A helical minibinder on a mixed aromatic and charged face of a bacterial oxidoreductase

Target, a bacterial oxidoreductase (the chain shown may be one domain of it): MDLPDIYEFHGDWTTYVEELYEIYLETIVNDKTLKFENLPIRTRFKPMTDGKGYGFWHIISDGEEEDERDIDFRRCERLPWVHYCIKNAKQPPAPISWWKNKRGSKTHIVILNEDNGFVIILEERKDYYLLKTAYVARSRRLKDLKKERDKYWGL
Starting binder, an 88-residue minibinder: MSEEDESDEERERRRERFKRVFNIALAEALQIITAQSGGNEDLYAQLLKAFYEGLRIALRSDSDDPEEVAEENMRLFLELMAEVLRRQ

In silico complex, binder last:
């Protein structure tokens, strides 16, 4: 399967956000075959806002938790990429690769599509990975991420 | 009154008001942002921030009319956008 097309905003937020949540449920929450390194992917549900889980709002927004979230429409449009990139992440060399980094007491999995700069962050848990965020890295961040990857793998 | 003193009912009213204003203003704002940014992703992000800044300011109004607040949001957004574009 090829990288799916972005799901462009069509001009009506009320309809679009419901369609995005359907994609999120179908491709991430309810797809029991979605795994990274043979462990399932989970998402944070609580607190719920407008009938949608916390993980959904966090993955489509820029910044921290807020009642008045700043929706990032570039992230919204690329929601279909999350499933694809998790599913196709491999050791480098590969167009989509992963590595680990430590963030305080937590270990994160970073997944990078280096062709377009799309990044996914998973948090390592005992027997699953928690989907934390996804974003498009700009040129400087992308360069730094590639250095992190190369260092992790000894490249 | 601070958010720490806000009742659950007041918080829900504030969220509902935010949603109504946001839904009215967003589509036009994004059309403008897309056209003005012209594929420049840094400019896109700055203009989107300007929209949200205008929204936060407009929501401080006492108005009960979400259309009126959305019009103020757009007015503020366009002013903030002009400032961003001037700095380019």
């Amino acid at each position: 399967m090829d990288l799916p097309d972005i799901y462009e905003f069509h001009g009506d937020w009320t309809t679009y956000v419901e369609e995005l949540y359907e994609i999120y449920l179908e491709t991430i929450v309810n797809d029991k075959t979605l795994k990274f390194e043979n462990l399932p992917i989970r998402t944070r549900f609580k607190p719920m806002t407008d009938g949608k889980g916390y993980g959904f709002w966090h993955i489509i927004s820029d910044g921290e938790e807020e009642d008045e979230r700043d929706i990032d429409f570039r992230r919204c449009e690329r929601l279909p990429w999350v499933h694809y990139c998790i599913k196709n992440a491999k050791q480098p060399p590969a167009p989509i690769s992963w590595w680990k980094n430590k963030r305080g007491s937590k270990t994160h999995i970073v997944i990078l599509n280096e062709d377009n700069g799309f990044v996914i962050i998973l948090e390592e848990r005992k027997d699953y990975y928690l989907l934390k965020t996804a974003y498009v890295a700009r040129s400087r961040r992308l360069k730094d991420l590639k250095k992190e990857r190369d260092k992790y793998w000894g490249l | 009154m601070s958010e720490e003193d806000e009742s659950d009912e007041e918080r829900e009213r504030r969220r509902e008001r935010f949603k109504r204003v946001f839904n009215i203003a967003l589509a036009e704002a994004l059309q403008i942002i897309t056209a003005q940014s012209g594929g420049n992703e840094d400019l896109y992000a700055q203009l989107l921030k300007a929209f949200y800044e205008g929204l936060r300011i407009a929501l401080r109004s006492d108005s009960d009319d979400p259309e009126e607040v959305a019009e103020e949001n757009m007015r503020l957004f366009l002013e903030l956008m002009a400032e961003v574009l001037r700095r380019q």

The starting binder lays its first two helices on the target. From helix 1, the binder's Phe22, Leu26 and Leu30 reach an aromatic patch made of the target's Phe9, Trp13 and Phe73, while Lys19 forms a salt bridge with the target's Asp50 and Asn23 hydrogen-bonds to its Thr14. From helix 2, Glu41 and Asp42 pair with the target's Arg74 and Arg138, Leu48 packs against Phe73, Tyr52 sits on Asp70 and Ile71, and Arg56 pairs with Asp70. The structures and every binding effect described here are computational predictions, not measurements. Each step mutates the parent sequence, the best design so far.

The first step puts tyrosine in place of Arg14, arginine in place of Asn23 and methionine in place of Tyr44. Predicted affinity falls sharply, and the parent sequence stays as it is. In the parent, Asn23 hydrogen-bonds to the target's Thr14 and Tyr44 packs on its Arg74, while Arg14 has no steady partner. The model finds no reliable placement for the variant, so its new contacts are unknown. Arginine is much larger than asparagine and may not fit at position 23, but the three mutations are not separated.

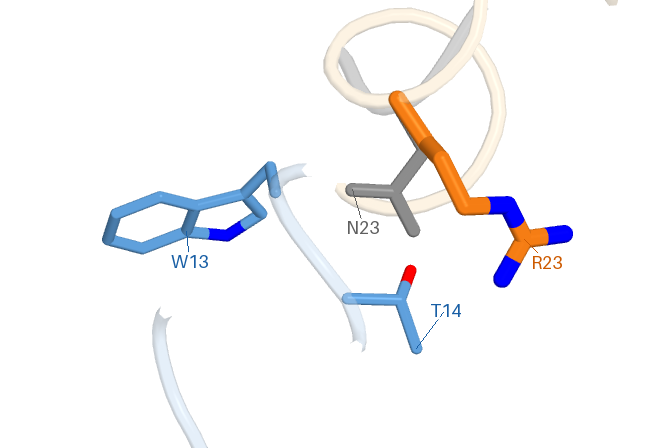
Arginine in place of the binder's Asn23, laid onto the parent's pose near the target's Trp13 and Thr14, with the old side chain gray, the new one orange and the target's residues blue. The close-ups each come from a single predicted structure, whose polar contacts are dashed; the text follows the consensus of the predictions, so the two can differ.

The next step combines arginine in place of Phe18, alanine in place of Ile32 and glutamine in place of Tyr52. It comes out ahead in the prediction, and all three mutations enter the parent sequence. On helix 2, Gln52 keeps what Tyr52 had: packing on the target's Asp70 and Ile71, and a hydrogen bond to the backbone of Ile71. Arg18 only grazes the target's Asp67, and residue 32 touches nothing before or after. Phe18 and Ile32 were greasy side chains without a steady target contact, so replacing them probably costs little at the interface; the contacts do not show which mutation helps.

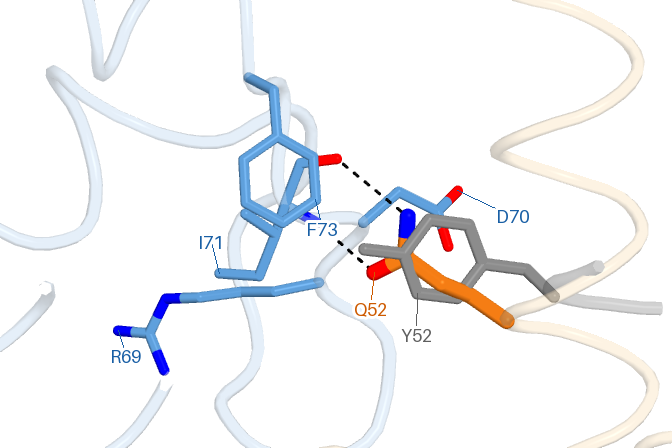
Glutamine in place of the binder's Tyr52, with the target's Arg69, Asp70, Ile71 and Phe73.

Methionine in place of Leu26 is then tried with alanine in place of Glu41. This step is expected to hurt binding badly, and neither mutation is kept. Leu26 packs on the target's Phe9 and Phe73; Glu41 forms a salt bridge with Arg74 and packs on Arg138. No trustworthy pose emerges for the variant. Alanine has no charge to offer Arg74, which may be part of the loss, though the share due to Met26 cannot be told.

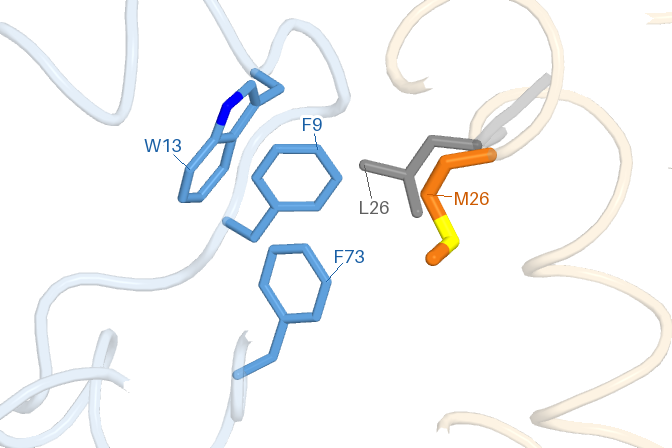
Methionine in place of the binder's Leu26, laid onto the parent's pose beside the target's Phe9, Trp13 and Phe73.

Another step places tyrosine at Phe22 and alanine at Leu26. The prediction puts it far behind the parent sequence, which is retained. Phe22 packs on the target's Trp13 and Phe73, next to Leu26 on its own aromatic neighbors, and the variant's position on the target is left unresolved. Alanine is probably too small to fill the space leucine occupies, but Tyr22 changes at the same time.

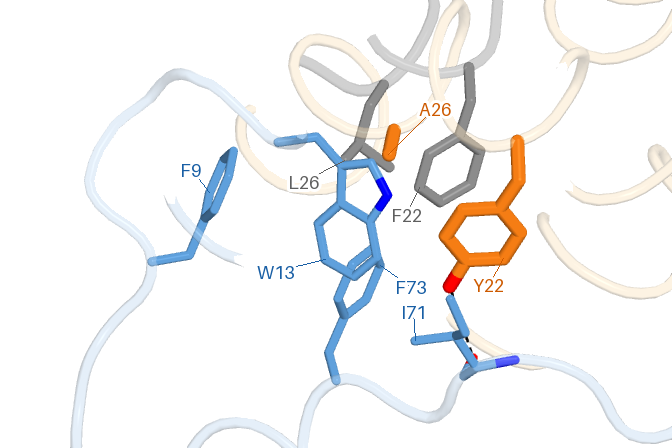
Tyrosine in place of the binder's Phe22 and alanine in place of Leu26, with the target's Phe9, Trp13, Ile71 and Phe73.

Lysine in place of Arg18, tyrosine in place of Phe22 and tyrosine in place of Phe51 make up the following step. Predicted affinity drops by a large margin, so the parent sequence is unchanged. Lys18 gains a hydrogen bond to the backbone of the target's Arg69. Tyr22 stays on Trp13 and adds Ile71 but leaves Phe73, and Tyr51, like Phe51, has no steady contact. Elsewhere, the binder's Arg15 loses its salt bridge with the target's Glu66. These mixed changes do not explain so large a fall.

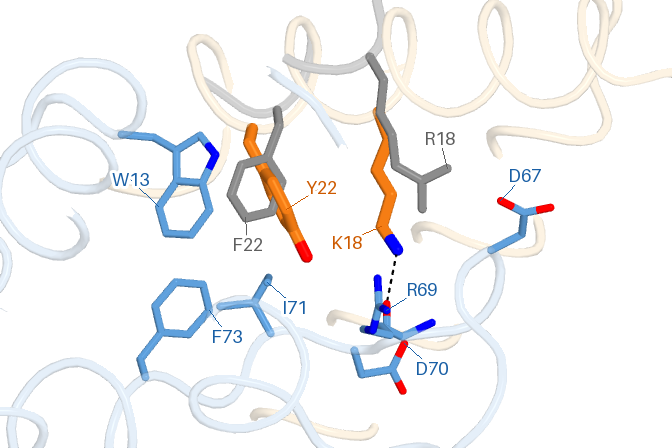
Tyrosine in place of the binder's Phe22 and lysine in place of Arg18, with the target's Trp13, Asp67, Arg69, Asp70, Ile71 and Phe73.

The two tyrosines, in place of Phe22 and Phe51, return in a step that also puts glutamine in place of Leu48. Here the prediction improves, and all three mutations are carried forward. Tyr22 now packs on the target's Trp13, Ile71 and Phe73 together. On helix 2, Leu48 only packed on Phe73; Gln48 still does, and adds hydrogen bonds to Asp72 and to the backbone of Phe73. Tyr51 lightly touches Phe73. A polar side chain that can hydrogen-bond likely suits position 48, although the step does not isolate it.

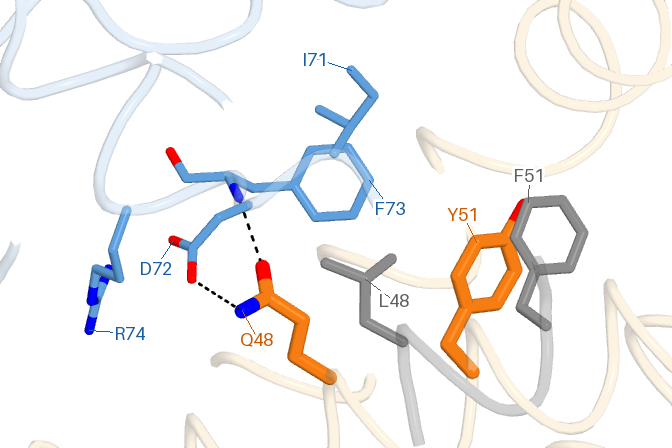
Glutamine in place of the binder's Leu48 and tyrosine in place of Phe51, with the target's Ile71, Asp72, Phe73 and Arg74.

The next pair is leucine in place of Gln48 and asparagine in place of Gln52. It is expected to weaken binding strongly, and is dropped. Leu48 still packs on the target's Asp72 and Phe73 but loses both hydrogen bonds, and Asn52 packs on Asp70 without the bond to the backbone of Ile71. The shared loss of hydrogen bonding is a plausible cause; asparagine is shorter than glutamine and may not reach.

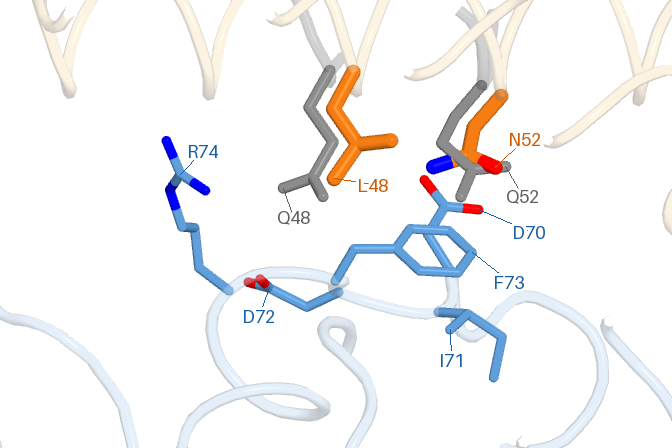
Leucine in place of the binder's Gln48 and asparagine in place of Gln52, with the target's Asp70, Ile71, Asp72, Phe73 and Arg74.

Three mutations follow: arginine in place of Lys19, phenylalanine in place of Leu26 and glutamate in place of Ala45. The variant lands far behind in the prediction, and the parent sequence stands. Arg19 keeps the salt bridge with the target's Asp50, and Glu45 gains one with Arg138. Phe26, however, packs on Trp13 and Phe73 but no longer on Phe9. The bulkier ring may fit this patch less well than leucine, yet with three mutations together that remains a guess.

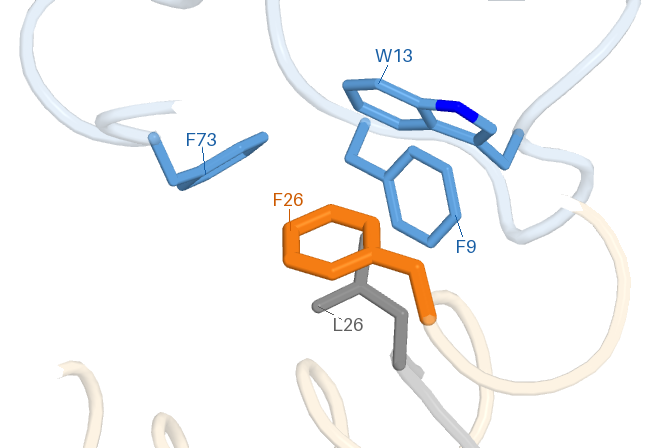
Phenylalanine in place of the binder's Leu26, with the target's Phe9, Trp13 and Phe73.

On helix 1 alone, glycine replaces Arg18, phenylalanine replaces Tyr22 and arginine replaces Leu26. Modelled binding is much weaker, and none of these mutations is adopted. Leu26 packs on the target's Phe9, Trp13 and Phe73, and Tyr22 on Trp13, Ile71 and Phe73; the variant gives no dependable pose to compare. Placing a charge among those aromatic rings is a likely problem, though Arg26 does not act alone here.

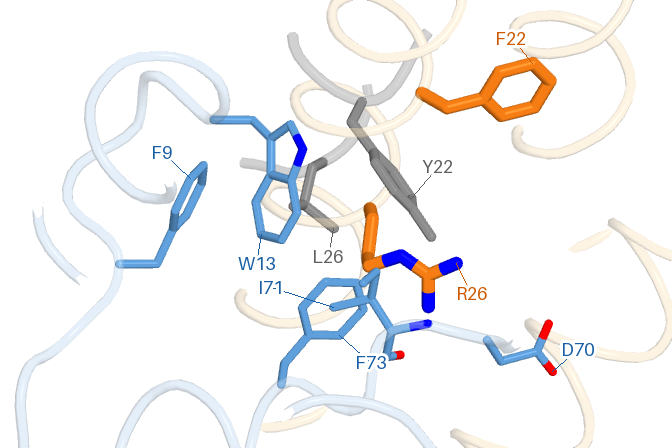
Arginine in place of the binder's Leu26 and phenylalanine in place of Tyr22, laid onto the parent's pose with the target's Phe9, Trp13, Asp70, Ile71 and Phe73.

A milder set swaps aspartate for Glu6, lysine for Arg11 and lysine for Arg18. Predicted affinity is essentially unchanged, and the parent sequence is kept. Asp6, in the loop before helix 1, no longer sits near the like-charged Asp67 of the target. Lys11 gives up the salt bridge Arg11 made with that same Asp67, and Lys18 gains a hydrogen bond to the backbone of Arg69. These gains and losses may simply offset one another.

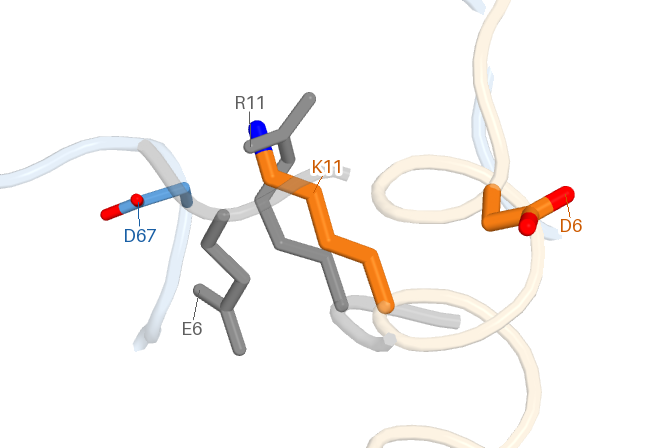
Lysine in place of the binder's Arg11 and aspartate in place of Glu6, with the target's Asp67.

Valine in place of Lys19, arginine in place of Tyr44 and tyrosine in place of Gln52 come next. The prediction is far worse, and the parent sequence remains. Lys19 pairs with the target's Asp50, Tyr44 packs on Arg74, and Gln52 hydrogen-bonds to the backbone of Ile71. The variant's binding mode is not resolved. Valine cannot replace the positive charge facing Asp50, which probably contributes, but the three effects are not separated.

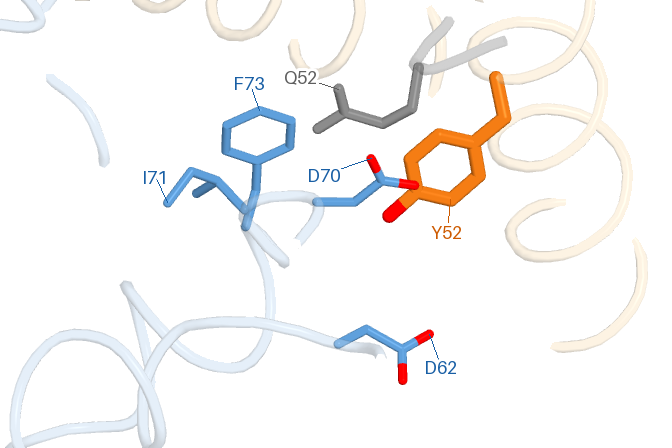
Tyrosine in place of the binder's Gln52, laid onto the parent's pose with the target's Asp62, Asp70, Ile71 and Phe73.

A further step sets histidine in place of Tyr22, phenylalanine in place of Lys49 and tyrosine in place of Arg56. It is expected to hurt severely, and is not carried forward. His22 holds only the target's Trp13, losing Ile71 and Phe73. Phe49 loses a salt bridge with Asp62, and Tyr56 trades one with Asp70 for packing on Arg69. Two lost charge pairs and a reduced aromatic contact all point the same way, so no single mutation can be blamed.

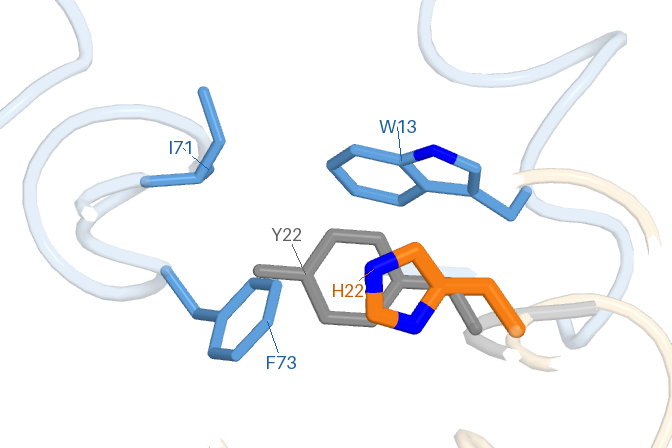
Histidine in place of the binder's Tyr22, with the target's Trp13, Ile71 and Phe73.

Aspartate in place of Thr34 and glutamate in place of Gln46 form the next step. Predicted affinity rises, and both mutations join the parent sequence. Neither original residue touches the target steadily. Asp34, on helix 1, now forms a salt bridge with the target's Arg74, and Glu46, on helix 2, forms one with Arg138. Negative side chains facing these arginines are the likely benefit, even though the binder's Arg11 loses its contact with Asp67.

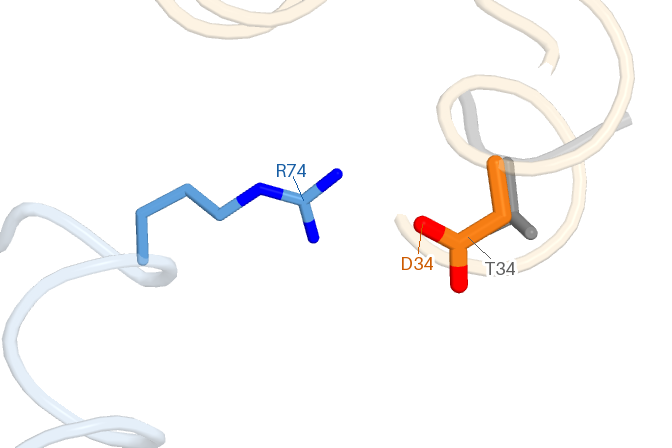
Aspartate in place of the binder's Thr34, with the target's Arg74.

Glycine in place of Leu26, serine in place of Ala27 and arginine in place of Tyr51 are tested together. The variant falls far behind in the prediction, leaving the parent sequence intact. Leu26 packs on the target's Phe9, Trp13 and Phe73, Ala27 grazes Phe9 and Gly11, and Tyr51 packs on Phe73. The prediction does not settle on a pose. Glycine has no side chain to cover the aromatic patch, a probable but not isolated cause.

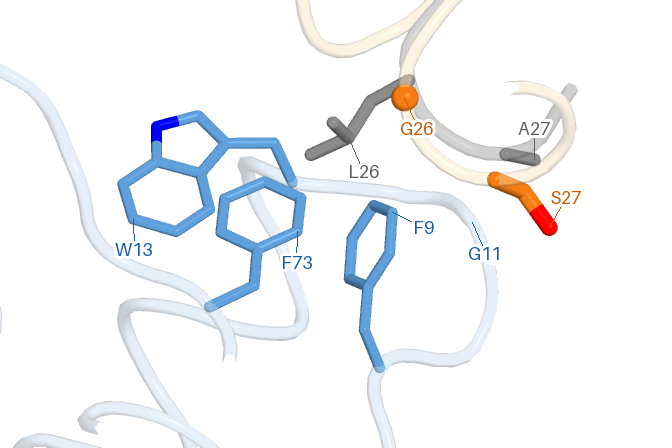
Glycine in place of the binder's Leu26 and serine in place of Ala27, with the target's Phe9, Gly11, Trp13 and Phe73.

Leucine in place of Gln48 appears again, now with alanine in place of Asn73 on helix 3. Predicted affinity falls steeply, and the parent sequence holds. Leu48 keeps its packing on the target's Asp72 and Phe73 but again lacks the hydrogen bonds to Asp72 and the backbone of Phe73. Residue 73 of the binder has no steady target contact in either form. The lost hydrogen bonds are therefore the more visible explanation, though Asp34 also loses its salt bridge with Arg74.

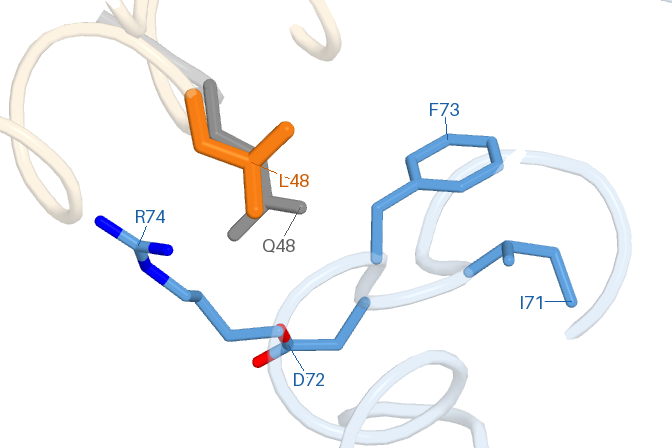
Leucine in place of the binder's Gln48, with the target's Ile71, Asp72, Phe73 and Arg74.

Another step pairs leucine in place of Glu3, in the leading loop, with glutamine in place of Glu41. It comes out level with the parent sequence, which is retained. Leu3 barely meets the target's Glu68. Gln41 loses the salt bridge with Arg74 but hydrogen-bonds to it and still packs on Val136, while Asp34 loses its own salt bridge with Arg74. The new hydrogen bonding may make up for the missing charge.

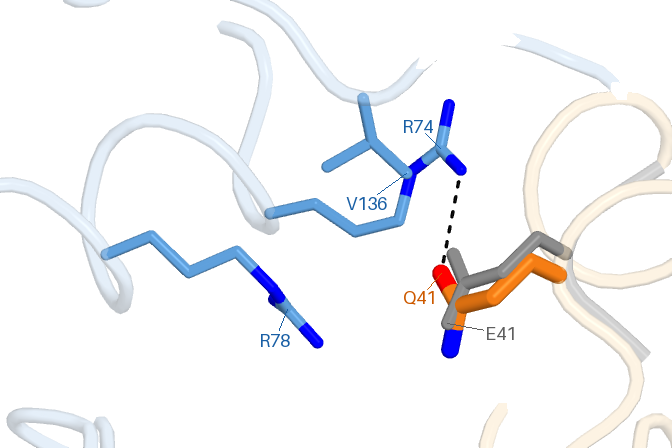
Glutamine in place of the binder's Glu41, with the target's Arg74, Arg78 and Val136.

The best design is thus the parent sequence carrying Asp34 and Glu46, predicted to bind far better than the starting binder. It differs from the start at eight positions: Arg18, Tyr22, Ala32, Asp34, Gln48, Tyr51, Gln52 and Glu46.
Final binder: MSEEDESDEERERRRERRKRVYNIALAEALQAIDAQSGGNEDLYAELQKAYQEGLRIALRSDSDDPEEVAEENMRLFLELMAEVLRRQ

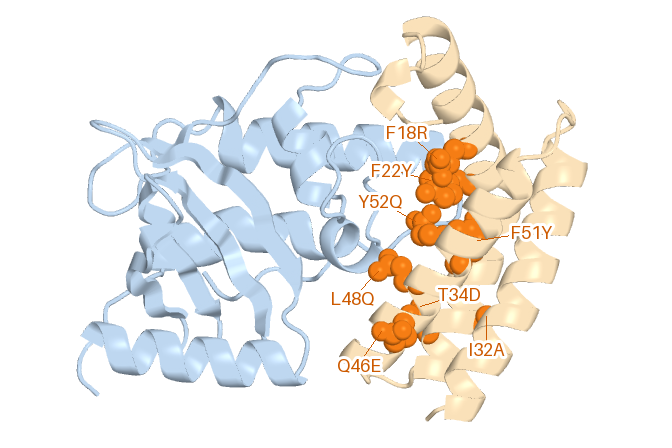
The whole final complex, with the target pale blue, the binder pale orange and the side chains that differ from the start shown as orange spheres.

Taken together, the predictions favor a binder that covers the target's aromatic patch and matches the charges around it. Leu26 is the clearest anchor against Phe9, Trp13 and Phe73: methionine, alanine, phenylalanine, arginine and glycine all accompany large predicted losses, though never alone. Beside it, position 22 favors an aromatic ring, with tyrosine in the best design and histidine losing contacts. Position 48 favors glutamine, which both packs and hydrogen-bonds; returning to leucine goes with a large loss twice. Position 52 favors a side chain that reaches the backbone of Ile71, as glutamine does.

Around this core, the predictions favor positive side chains at 19 and 56, facing the target's Asp50 and Asp70, and negative ones at 34, 42 and 46, facing Arg74 and Arg138. Position 41 seems to accept glutamate or glutamine, while alanine appears only in a much weaker pair. Things to avoid are charge or missing bulk at position 26, and giving up charge pairs or hydrogen bonds at the rim. Because most mutations were tried in groups, these preferences remain provisional.